# Shaping a nanobody against the class A tetracycline repressor

The target is tetracycline repressor protein class A, a bacterial regulator of tetracycline resistance.

Target sequence: MPTPPRGRDATAAKPDTAPPGREQTRQRVVDAAIDLLTRGGRDAVTTRAVADAAGLQPPAIYRLFGDKEGLLDAVAEHGFTAFLATKHIDPDPQDPIEDLRNGWDVAVEFGLANPALFTLMYAEPARSDSPAFRTGMEILMGRVGRLAAGGWLRLDEELAAQTIHATARGAVLTWLSLPEDRRDPALFTTLRESMVTAVTQQEPAVRDAGPAGAARALRAVLPEETLLSSGERHLLREWLNRLATES

The binder is a nanobody, numbered sequentially along its chain rather than by an antibody scheme.

Starting sequence: DVQLVESGGGLVQAGGSLRLSCAASGFTISSTNMYWGRQAPGKGREWVSGIFRNGDVTAYASSVKGRFTISRDNAKNTLYLQMNNLKPEDTALYYCVKDNYDGGKLVSSPSDFFYWGQGTQVTVSS

A model of the two together, with the target as the first chain:
């Protein structure tokens, strides 16, 4: 995942009926669960362990989150949202391929700084429909859409997104699975640049977006056009010359 | 042009400390992943440590973890390696390394993924 989105984060509208004490209690439980997850992985996060750490009885956990999977979803969403709050995301980047690299690096940094959360979000198939996972995919699809609109993609949007996702996820999970003496930091640059090569073309189909760029592209092929008369080609070339310089 | 100028190497007794510096020019050091690599006599190059472009994550080879610390000073555009409790097996030519990609450009070979400096010699006597 190149860049996590700010979809359903803590700034989203809350239910008007939620009491203030319940929200503070919910947050305390989530914080305790994050600590347990970080120390002992998914299996350490049990309803009993979390209740004990938060100073509650197990039925309170059930009422707040439904079940263990609901608690884990809340933990993942909170951790992901907190991470996103520390990152600057450019909604309109000037260099879309460098933006792709940065987003990929941000996703990798999240996983390396938060291995238990990353594993929870991206290594468990059942969590592929979680709110945190969906938010991450929304950010990725936004980036891919901008690349497509600028003519930078070599693959269709869905395959591009899957490839970007797979390489970032694979880089982190592979790194975490290796013994420390076999970890080579060049893994990340190698996979990132392999992904960029596979997903993008270095010269966009239209080098400049907009009317001027389209005019330059069409002008380049105009001498070979045979559907128009010589007079029609001459006039079209004059119009394209004007459009190519008016932007 | 990109330049990486390493300094701070030298001869040191086992158990001692050194701090390596890498003055970078031609790019902003916080815009890319940075690394230290080394090559001991008669051996291949190996990675020592890395710091990611966003600055939150560092990584270390197991042989140096707990003894070496990578850092950078973005205002000075300089990368550092603090080496403590040095051992004779740390004797090597130490290189400052950056990602060798510049927006949009394809490269044809994994050896082109990185730009290596000239290196600074560290010699640890027993």
């Amino acid at each position: 995942m190149p860049t996590p989105p700010r979809g359903r984060d803590a700034t989203a509208a809350k239910p008007d009926t939620a009491p203030p004490g319940r929200e503070q209690t919910r947050q305390r439980v989530v914080d305790a669960a994050i600590d347990l997850l970080t120390r002992g992985g998914r299996d350490a996060v049990t309803t009993r362990a979390v209740a004990d750490a938060a100073g509650l009885q197990p039925p309170a956990i059930y009422r707040l989150f439904g079940d263990k999977e609901g608690l884990l979803d809340a933990v993942a969403e909170h951790g992901f949202t907190a991470f996103l709050a520390t990152k600057h995301i450019d909604p309109d980047p000037q260099d879309p391929i460098e933006d792709l690299r940065n987003g990929w690096d941000v996703a990798v940094e999240f996983g390396l700084a938060n291995p238990a959360l990353f594993t929870l979000m991206y290594a468990e198939p059942a969590r592929s429909d979680s709110p945190a996972f969906r938010t991450g995919m929304e950010i990725l699809m936004g980036r891919v859409g901008r690349l497509a609109a600028g003519g930078w993609l070599r693959l269709d949007e869905e395959l591009a997104a899957q490839t970007i996702h797979a390489t970032a996820r694979g880089a982190v999970l592979t790194w975490l699975s290796l013994p420390e003496d076999r970890r080579d930091p060049a893994l990340f640059t190698t996979l990132r640049e392999s992904m960029v090569t596979a997903v993008t073309q270095q010269e966009p189909a239209v080098r400049d977006a907009g009317p001027a760029g389209a005019a330059r592209a069409l002008r380049a092929v105009l001498p070979e056009e045979t559907l128009l008369s010589s007079g029609e080609r001459h006039l079209l070339r004059e119009w394209l010359n004007r459009l190519a310089t008016e932007s | 042009d990109v330049q990486l100028v390493e300094s701070g190497g030298g001869l040191v007794q086992a158990g001692g400390s050194l701090r390596l510096s890498c003055a970078a020019s031609g790019f902003t050091i916080s815009s890319t992943n940075m690394y230290w690599g080394r090559q001991a006599p008669g051996k291949g190059r190996e990675w020592v440590s890395g710091i990611f472009r966003n600055g939150d994550v560092t990584a270390y080879a197991s042989s140096v973890k707990g003894r070496f610390t990578i850092s950078r000073d973005n205002a000075k555009n300089t990368l550092y390696l603090q080496m403590n409790n040095l051992k004779p097996e740390d004797t090597a030519l130490y290189y400052c390394v950056k990602d060798n990609y510049d927006g949009g450009k394809l490269v044809s070979s994994p050896s082109d993924f990185f730009y290596w400096g000239q290196g600074t010699q560290v010699t640890v006597s027993s």

The site is mostly helical. One stretch of the target runs from Glu98 to Ala113 and another from Trp175 to Gln202, together offering both charged and nonpolar side chains.

Every structure and binding outcome here is computed, not measured. Each variant is built on, and compared with, the best design so far, called the template.

## 1. p.Phe52Trp and p.Asp99Glu

The predicted effect of p.Phe52Trp with p.Asp99Glu on affinity is beneficial. In CDR2, Trp52 lies against the target's Glu109, Leu112 and Phe188, as phenylalanine does. In CDR3, Glu99 preserves aspartate's hydrogen bond to target Thr189 and salt bridge to Arg192. A larger ring or a longer acid may fit better, but their contributions cannot be separated. This variant becomes the template.

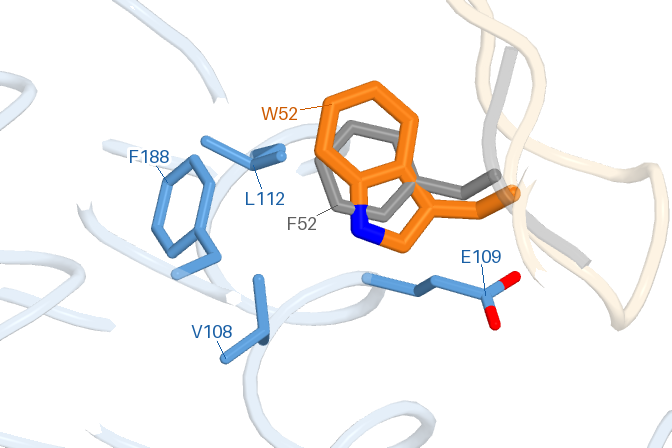
The p.Phe52Trp replacement beside target Glu109, Leu112 and Phe188, with the old side chain gray, the new one orange and target residues blue. Dashes in these pictures mark polar contacts in a single prediction; the description keeps to bonds found in a majority of the models.

## 2. p.Gly55Met, p.Val57Leu and p.Glu99Arg

Together, p.Gly55Met, p.Val57Leu and p.Glu99Arg are expected to leave the binder holding the target far less tightly. No reliable complex emerges. In the template's CDR2, Gly55 grazes target Glu109, and Val57 rests against Glu109 and Leu112. Added bulk could crowd this spot, while Arg99 would face target Arg192 with a like charge. The template stays.

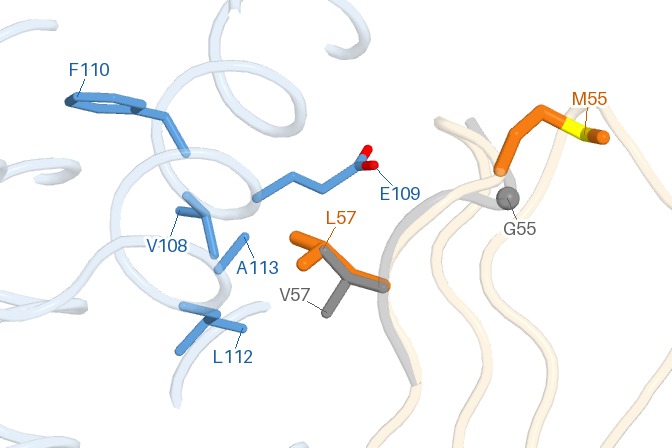
The p.Val57Leu and p.Gly55Met replacements, overlaid on the template's pose near target Glu109 and Leu112.

## 3. p.Arg53Lys, p.Tyr101Lys and p.Asp102Val

Modelled with the target, the p.Arg53Lys, p.Tyr101Lys and p.Asp102Val variant is seemingly a stronger binder. Lys53 in CDR2 keeps the salt bridge to target Asp105, gives up the one to Glu98 and hydrogen-bonds to Asn102. Lys101 in CDR3 takes over the pairing with Glu98.

The binder's Asp102 has no stable partner, whereas the backbones of Val102 and Gly103 hydrogen-bond to target Glu193. Removing an acid may let the loop approach that glutamate. All three replacements enter the template.

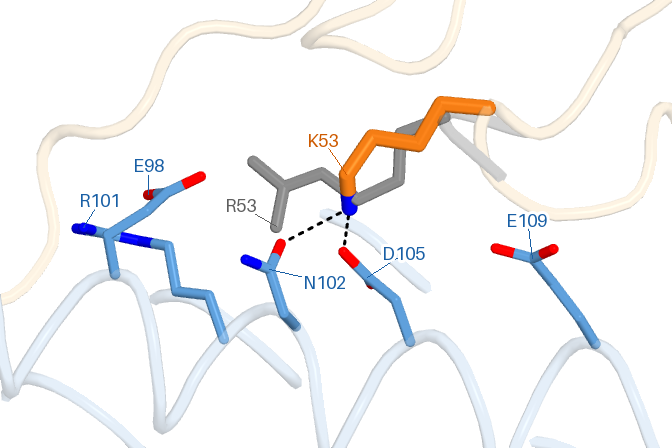
The p.Arg53Lys replacement near target Glu98, Asn102 and Asp105.

## 4. p.Lys53Ser and p.Lys101Tyr

Here is the prediction for p.Lys53Ser with p.Lys101Tyr: binding is sharply down. The model cannot place the binder with confidence. Neither new residue can reproduce the lysines' salt bridges to target Asp105 and Glu98. Since earlier templates accommodate Tyr101 alongside Arg53, losing both positive charges is a plausible cause. The lysines remain.

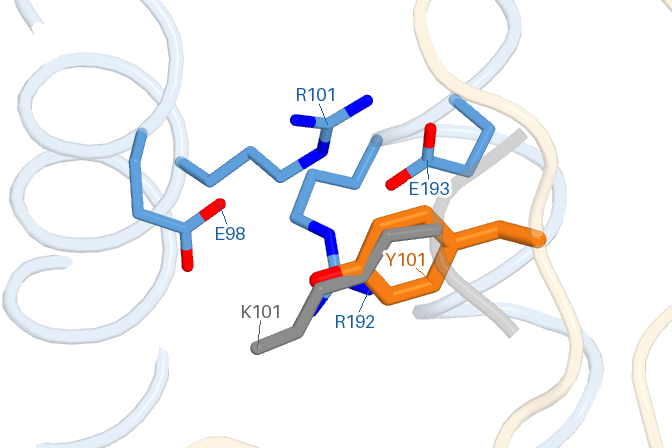
The p.Lys101Tyr replacement near target Glu98, Arg101 and Glu193.

## 5. p.Lys105Asn

The p.Lys105Asn form of the binder is predicted to grip the target about as tightly. Lys105 in CDR3 only brushes target Gln202, and asparagine only brushes Thr197. Such a peripheral position probably contributes little either way. The template is unchanged.

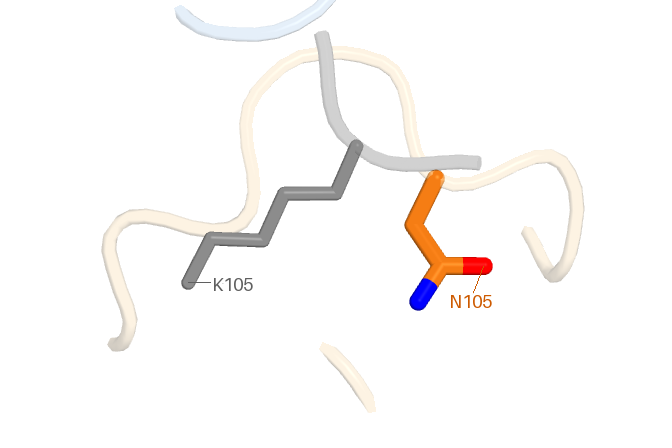
The p.Lys105Asn replacement, with the template overlaid on the new pose and no target residue close enough to draw.

## 6. p.Val57His and p.Gly104Phe

The computed effect of p.Val57His with p.Gly104Phe on affinity is detrimental. His57 keeps contact with target Leu112 but trades Glu109 for Ala113. Phe104 leans against target Gln202, without the backbone hydrogen bond that Gly104 makes to Thr197. Glycine may permit a loop shape that phenylalanine disfavors, though either replacement could be responsible. Neither is kept.

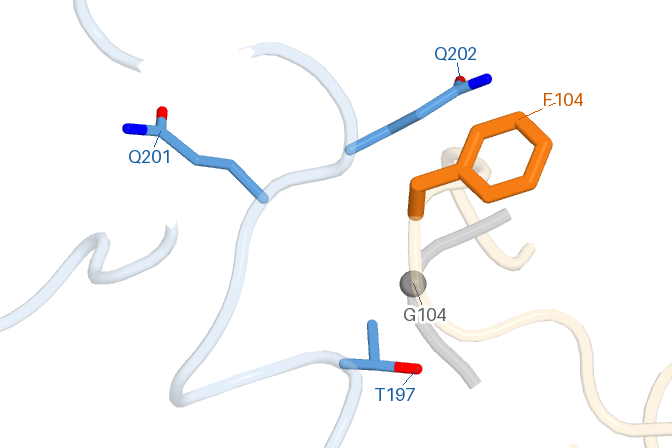
The p.Gly104Phe replacement beside target Thr197 and Gln202.

## 7. p.Tyr35Phe, p.Gly55Arg and p.Glu99Asp

With p.Tyr35Phe, p.Gly55Arg and p.Glu99Asp, the binder probably holds the target much less tightly, according to the model. Its placement becomes uncertain. Phe35 in CDR1 lacks the hydroxyl with which tyrosine can bond to target Thr189, and Arg55 replaces a glycine whose backbone bonds to Glu109. Asp99 shortens the reach toward Arg192, although the starting design makes that salt bridge with aspartate. The cause is unresolved, and the template stands.

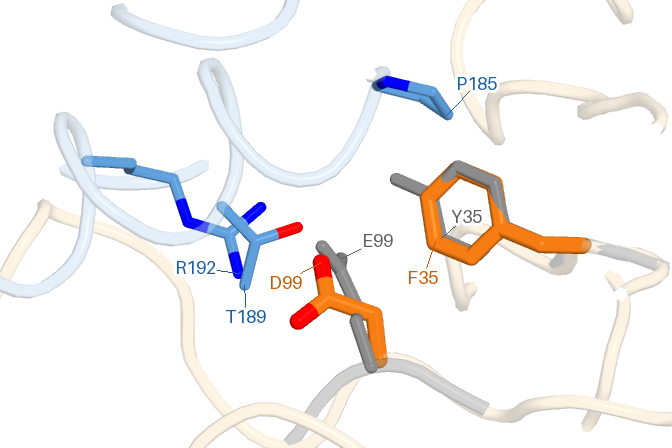
The p.Glu99Asp and p.Tyr35Phe replacements, overlaid on the template's pose near target Pro185, Thr189 and Arg192.

## 8. p.Tyr35Lys, p.Lys53Ala and p.Lys101Ser

The p.Tyr35Lys, p.Lys53Ala and p.Lys101Ser variant appears, in modelling, to be a far weaker binder. No dependable arrangement is found. As in variant 4, the partners of target Asp105 and Glu98 are both removed, and here the ring against Pro185 also gives way to a charge. Any of these losses could matter. The variant is discarded.

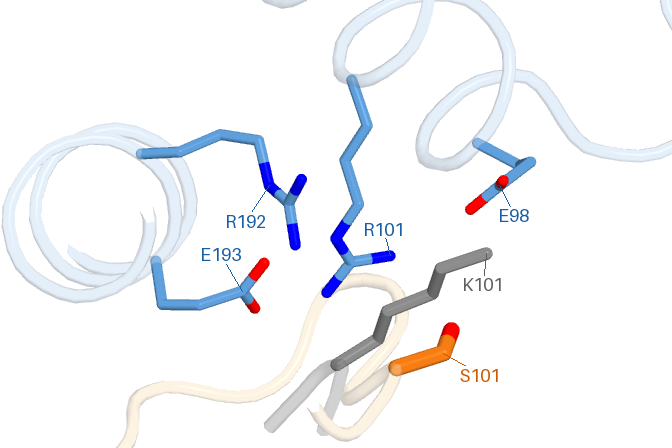
The p.Lys101Ser replacement, overlaid on the template's pose near target Glu98 and Arg101.

## 9. p.Lys101Tyr, p.Val102Asp and p.Lys105Leu

For p.Lys101Tyr, p.Val102Asp and p.Lys105Leu, the computed call is that binding is down. Tyr101 offers target Glu98 a hydrogen bond in place of a salt bridge. Neither Asp102 nor Leu105 finds a lasting partner, and the backbone bonds from binder positions 102 and 103 to target Glu193 disappear. This supports the idea that an acid is unwelcome beside Glu193, without isolating it. The template is retained.

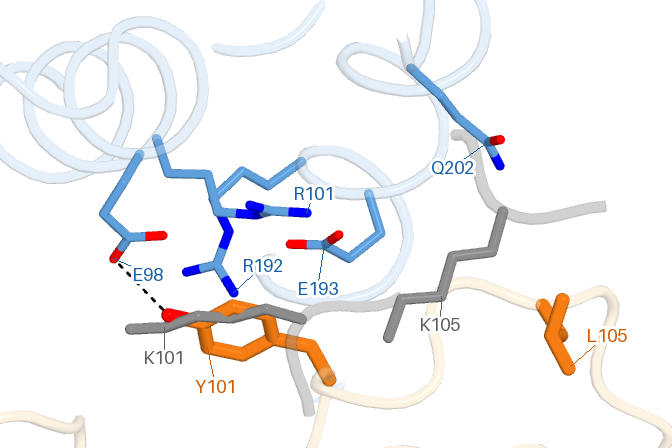
The p.Lys101Tyr and p.Lys105Leu replacements, with target Glu98, Arg101, Glu193 and Gln202.

## 10. p.Asn33Phe

The p.Asn33Phe form is predicted to grip the target more tightly. Asn33 in CDR1 makes only glancing contact with target Asp105 and Arg192, whereas Phe33 settles against Pro185. Aromatic rings pair well with proline, and this nonpolar contact apparently outweighs the binder's Asn54 losing some contact with Glu109. Phe33 joins the template.

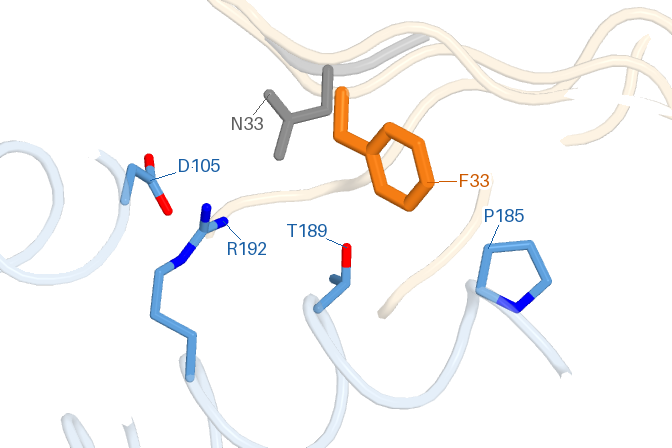
The p.Asn33Phe replacement near target Asp105, Pro185 and Arg192.

## 11. p.Gly55Arg, p.Lys105Asn and p.Phe113Leu

The expected effect of p.Gly55Arg, p.Lys105Asn and p.Phe113Leu on affinity is beneficial. Neither Arg55 nor Asn105 engages the target consistently. Leu113 in CDR3 touches target Thr190 and Glu193, just as phenylalanine does, while Val102 gains contact with Glu193. These small changes do not clearly explain the gain. All three replacements are carried forward.

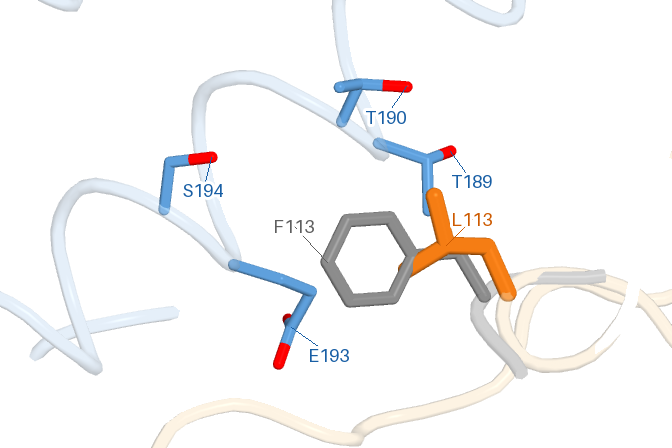
The p.Phe113Leu replacement beside target Thr190 and Glu193.

## 12. p.Glu99Arg

On its own, p.Glu99Arg is predicted to leave the binder attached far less tightly. The model yields no trustworthy complex. Glu99 hydrogen-bonds to target Thr189 and pairs with Arg192, so reversing its charge probably turns attraction into repulsion. This replacement could by itself account for variant 2. Glu99 stays.

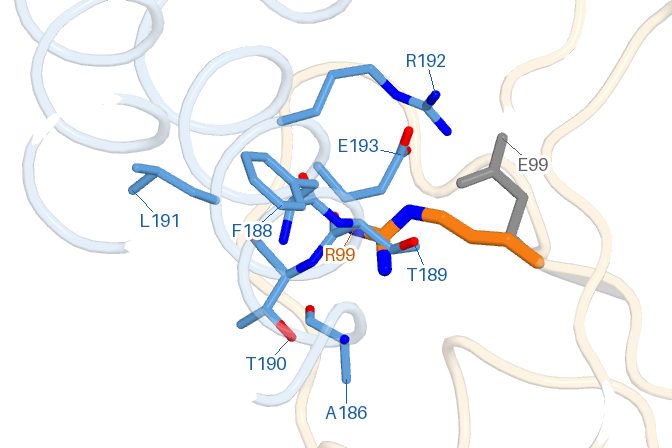
The p.Glu99Arg replacement, overlaid on the template's pose near target Thr189 and Arg192.

## 13. p.Lys53Ile

Modelled in complex, the p.Lys53Ile variant is seemingly a much weaker binder. Isoleucine cannot maintain the bonds to target Asn102 and Asp105, and makes a backbone hydrogen bond to Glu109 instead. The binder shifts, and its Gly103 loses hold of target Glu193 and Gln202. Lys53 thus appears to position the wider interface, and it is retained.

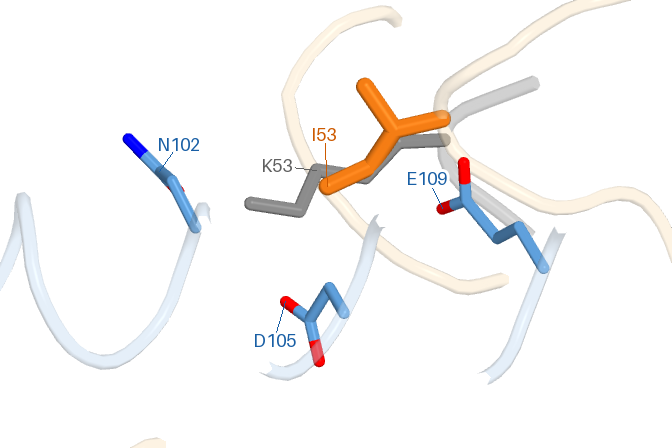
The p.Lys53Ile replacement near target Asn102, Asp105 and Glu109.

## 14. p.Asn54Phe, p.Glu99Phe and p.Leu113Thr

The prediction for p.Asn54Phe, p.Glu99Phe and p.Leu113Thr is that binding falls steeply. No convincing docking results. Phe99 cannot form a salt bridge with target Arg192, which is a likely cause. Phe54 may also disturb the CDR2 backbone bond to Glu109, and Thr113 offers less nonpolar surface to Thr190. None is adopted.

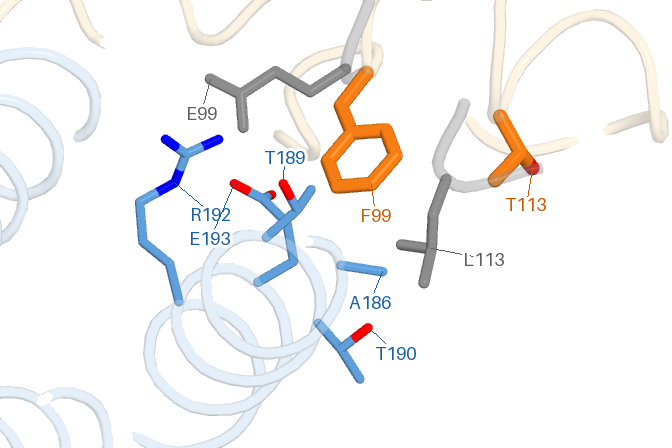
The p.Glu99Phe and p.Leu113Thr replacements, overlaid on the template's pose near target Thr189, Thr190 and Arg192.

## 15. p.Glu99Phe, p.Asn100Tyr and p.Gly103Glu

The form carrying p.Glu99Phe, p.Asn100Tyr and p.Gly103Glu is computed to grip the target far less tightly. Its position is again unresolved. Besides removing the partner of target Arg192, it enlarges the lightly engaged Asn100 and puts an acid where Gly103 bonds to Glu193. Crowding and repulsion may compound the loss. The template stands.

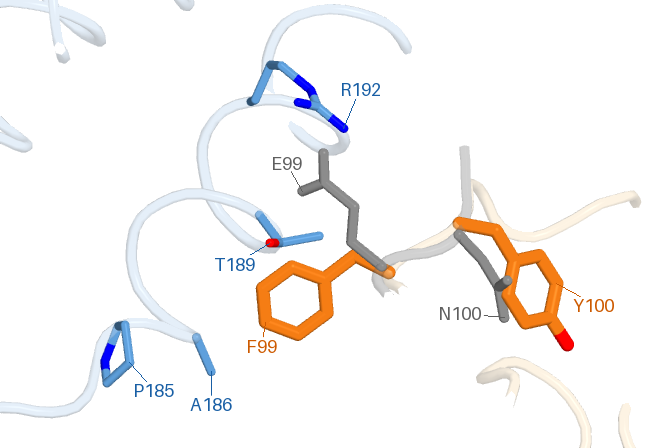
The p.Glu99Phe and p.Asn100Tyr replacements, overlaid on the template's pose near target Pro185, Thr189 and Arg192.

## What the target asks of a binder

The best design is variant 11, which also carries the replacements from variants 1, 3 and 10. It has a confidently modelled interface and is predicted to bind far better than the starting nanobody.

Final sequence: DVQLVESGGGLVQAGGSLRLSCAASGFTISSTFMYWGRQAPGKGREWVSGIWKNRDVTAYASSVKGRFTISRDNAKNTLYLQMNNLKPEDTALYYCVKENKVGGNLVSSPSDLFYWGQGTQVTVSS

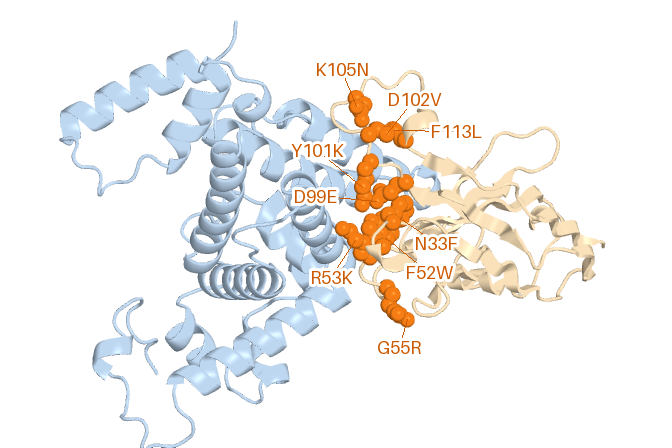
The whole final complex, with the target pale blue, the binder pale orange and side chains that differ from the start as orange spheres.

The predictions favor precisely placed charges. Single replacements give the clearest support for an acid at binder position 99, facing target Arg192, and a positive side chain at 53, facing Asp105. Lys101 opposite Glu98 also appears useful, though it is never tested alone.

Around these charges, the models favor nonpolar cover: an aromatic ring at binder position 33 against target Pro185, Trp52 and Val57 against Leu112, and Leu113 against Thr190. Framework Trp47 also lies against Pro185 but is never varied. In CDR3, uncharged Val102, Gly103 and Gly104 bring the backbone to target Glu193, Thr197 and Gln202, while position 105 seems tolerant.

The predictions argue against removing the charge at binder position 53 or 99 and, less firmly, against acids at 102 or 103 and bulk at 104.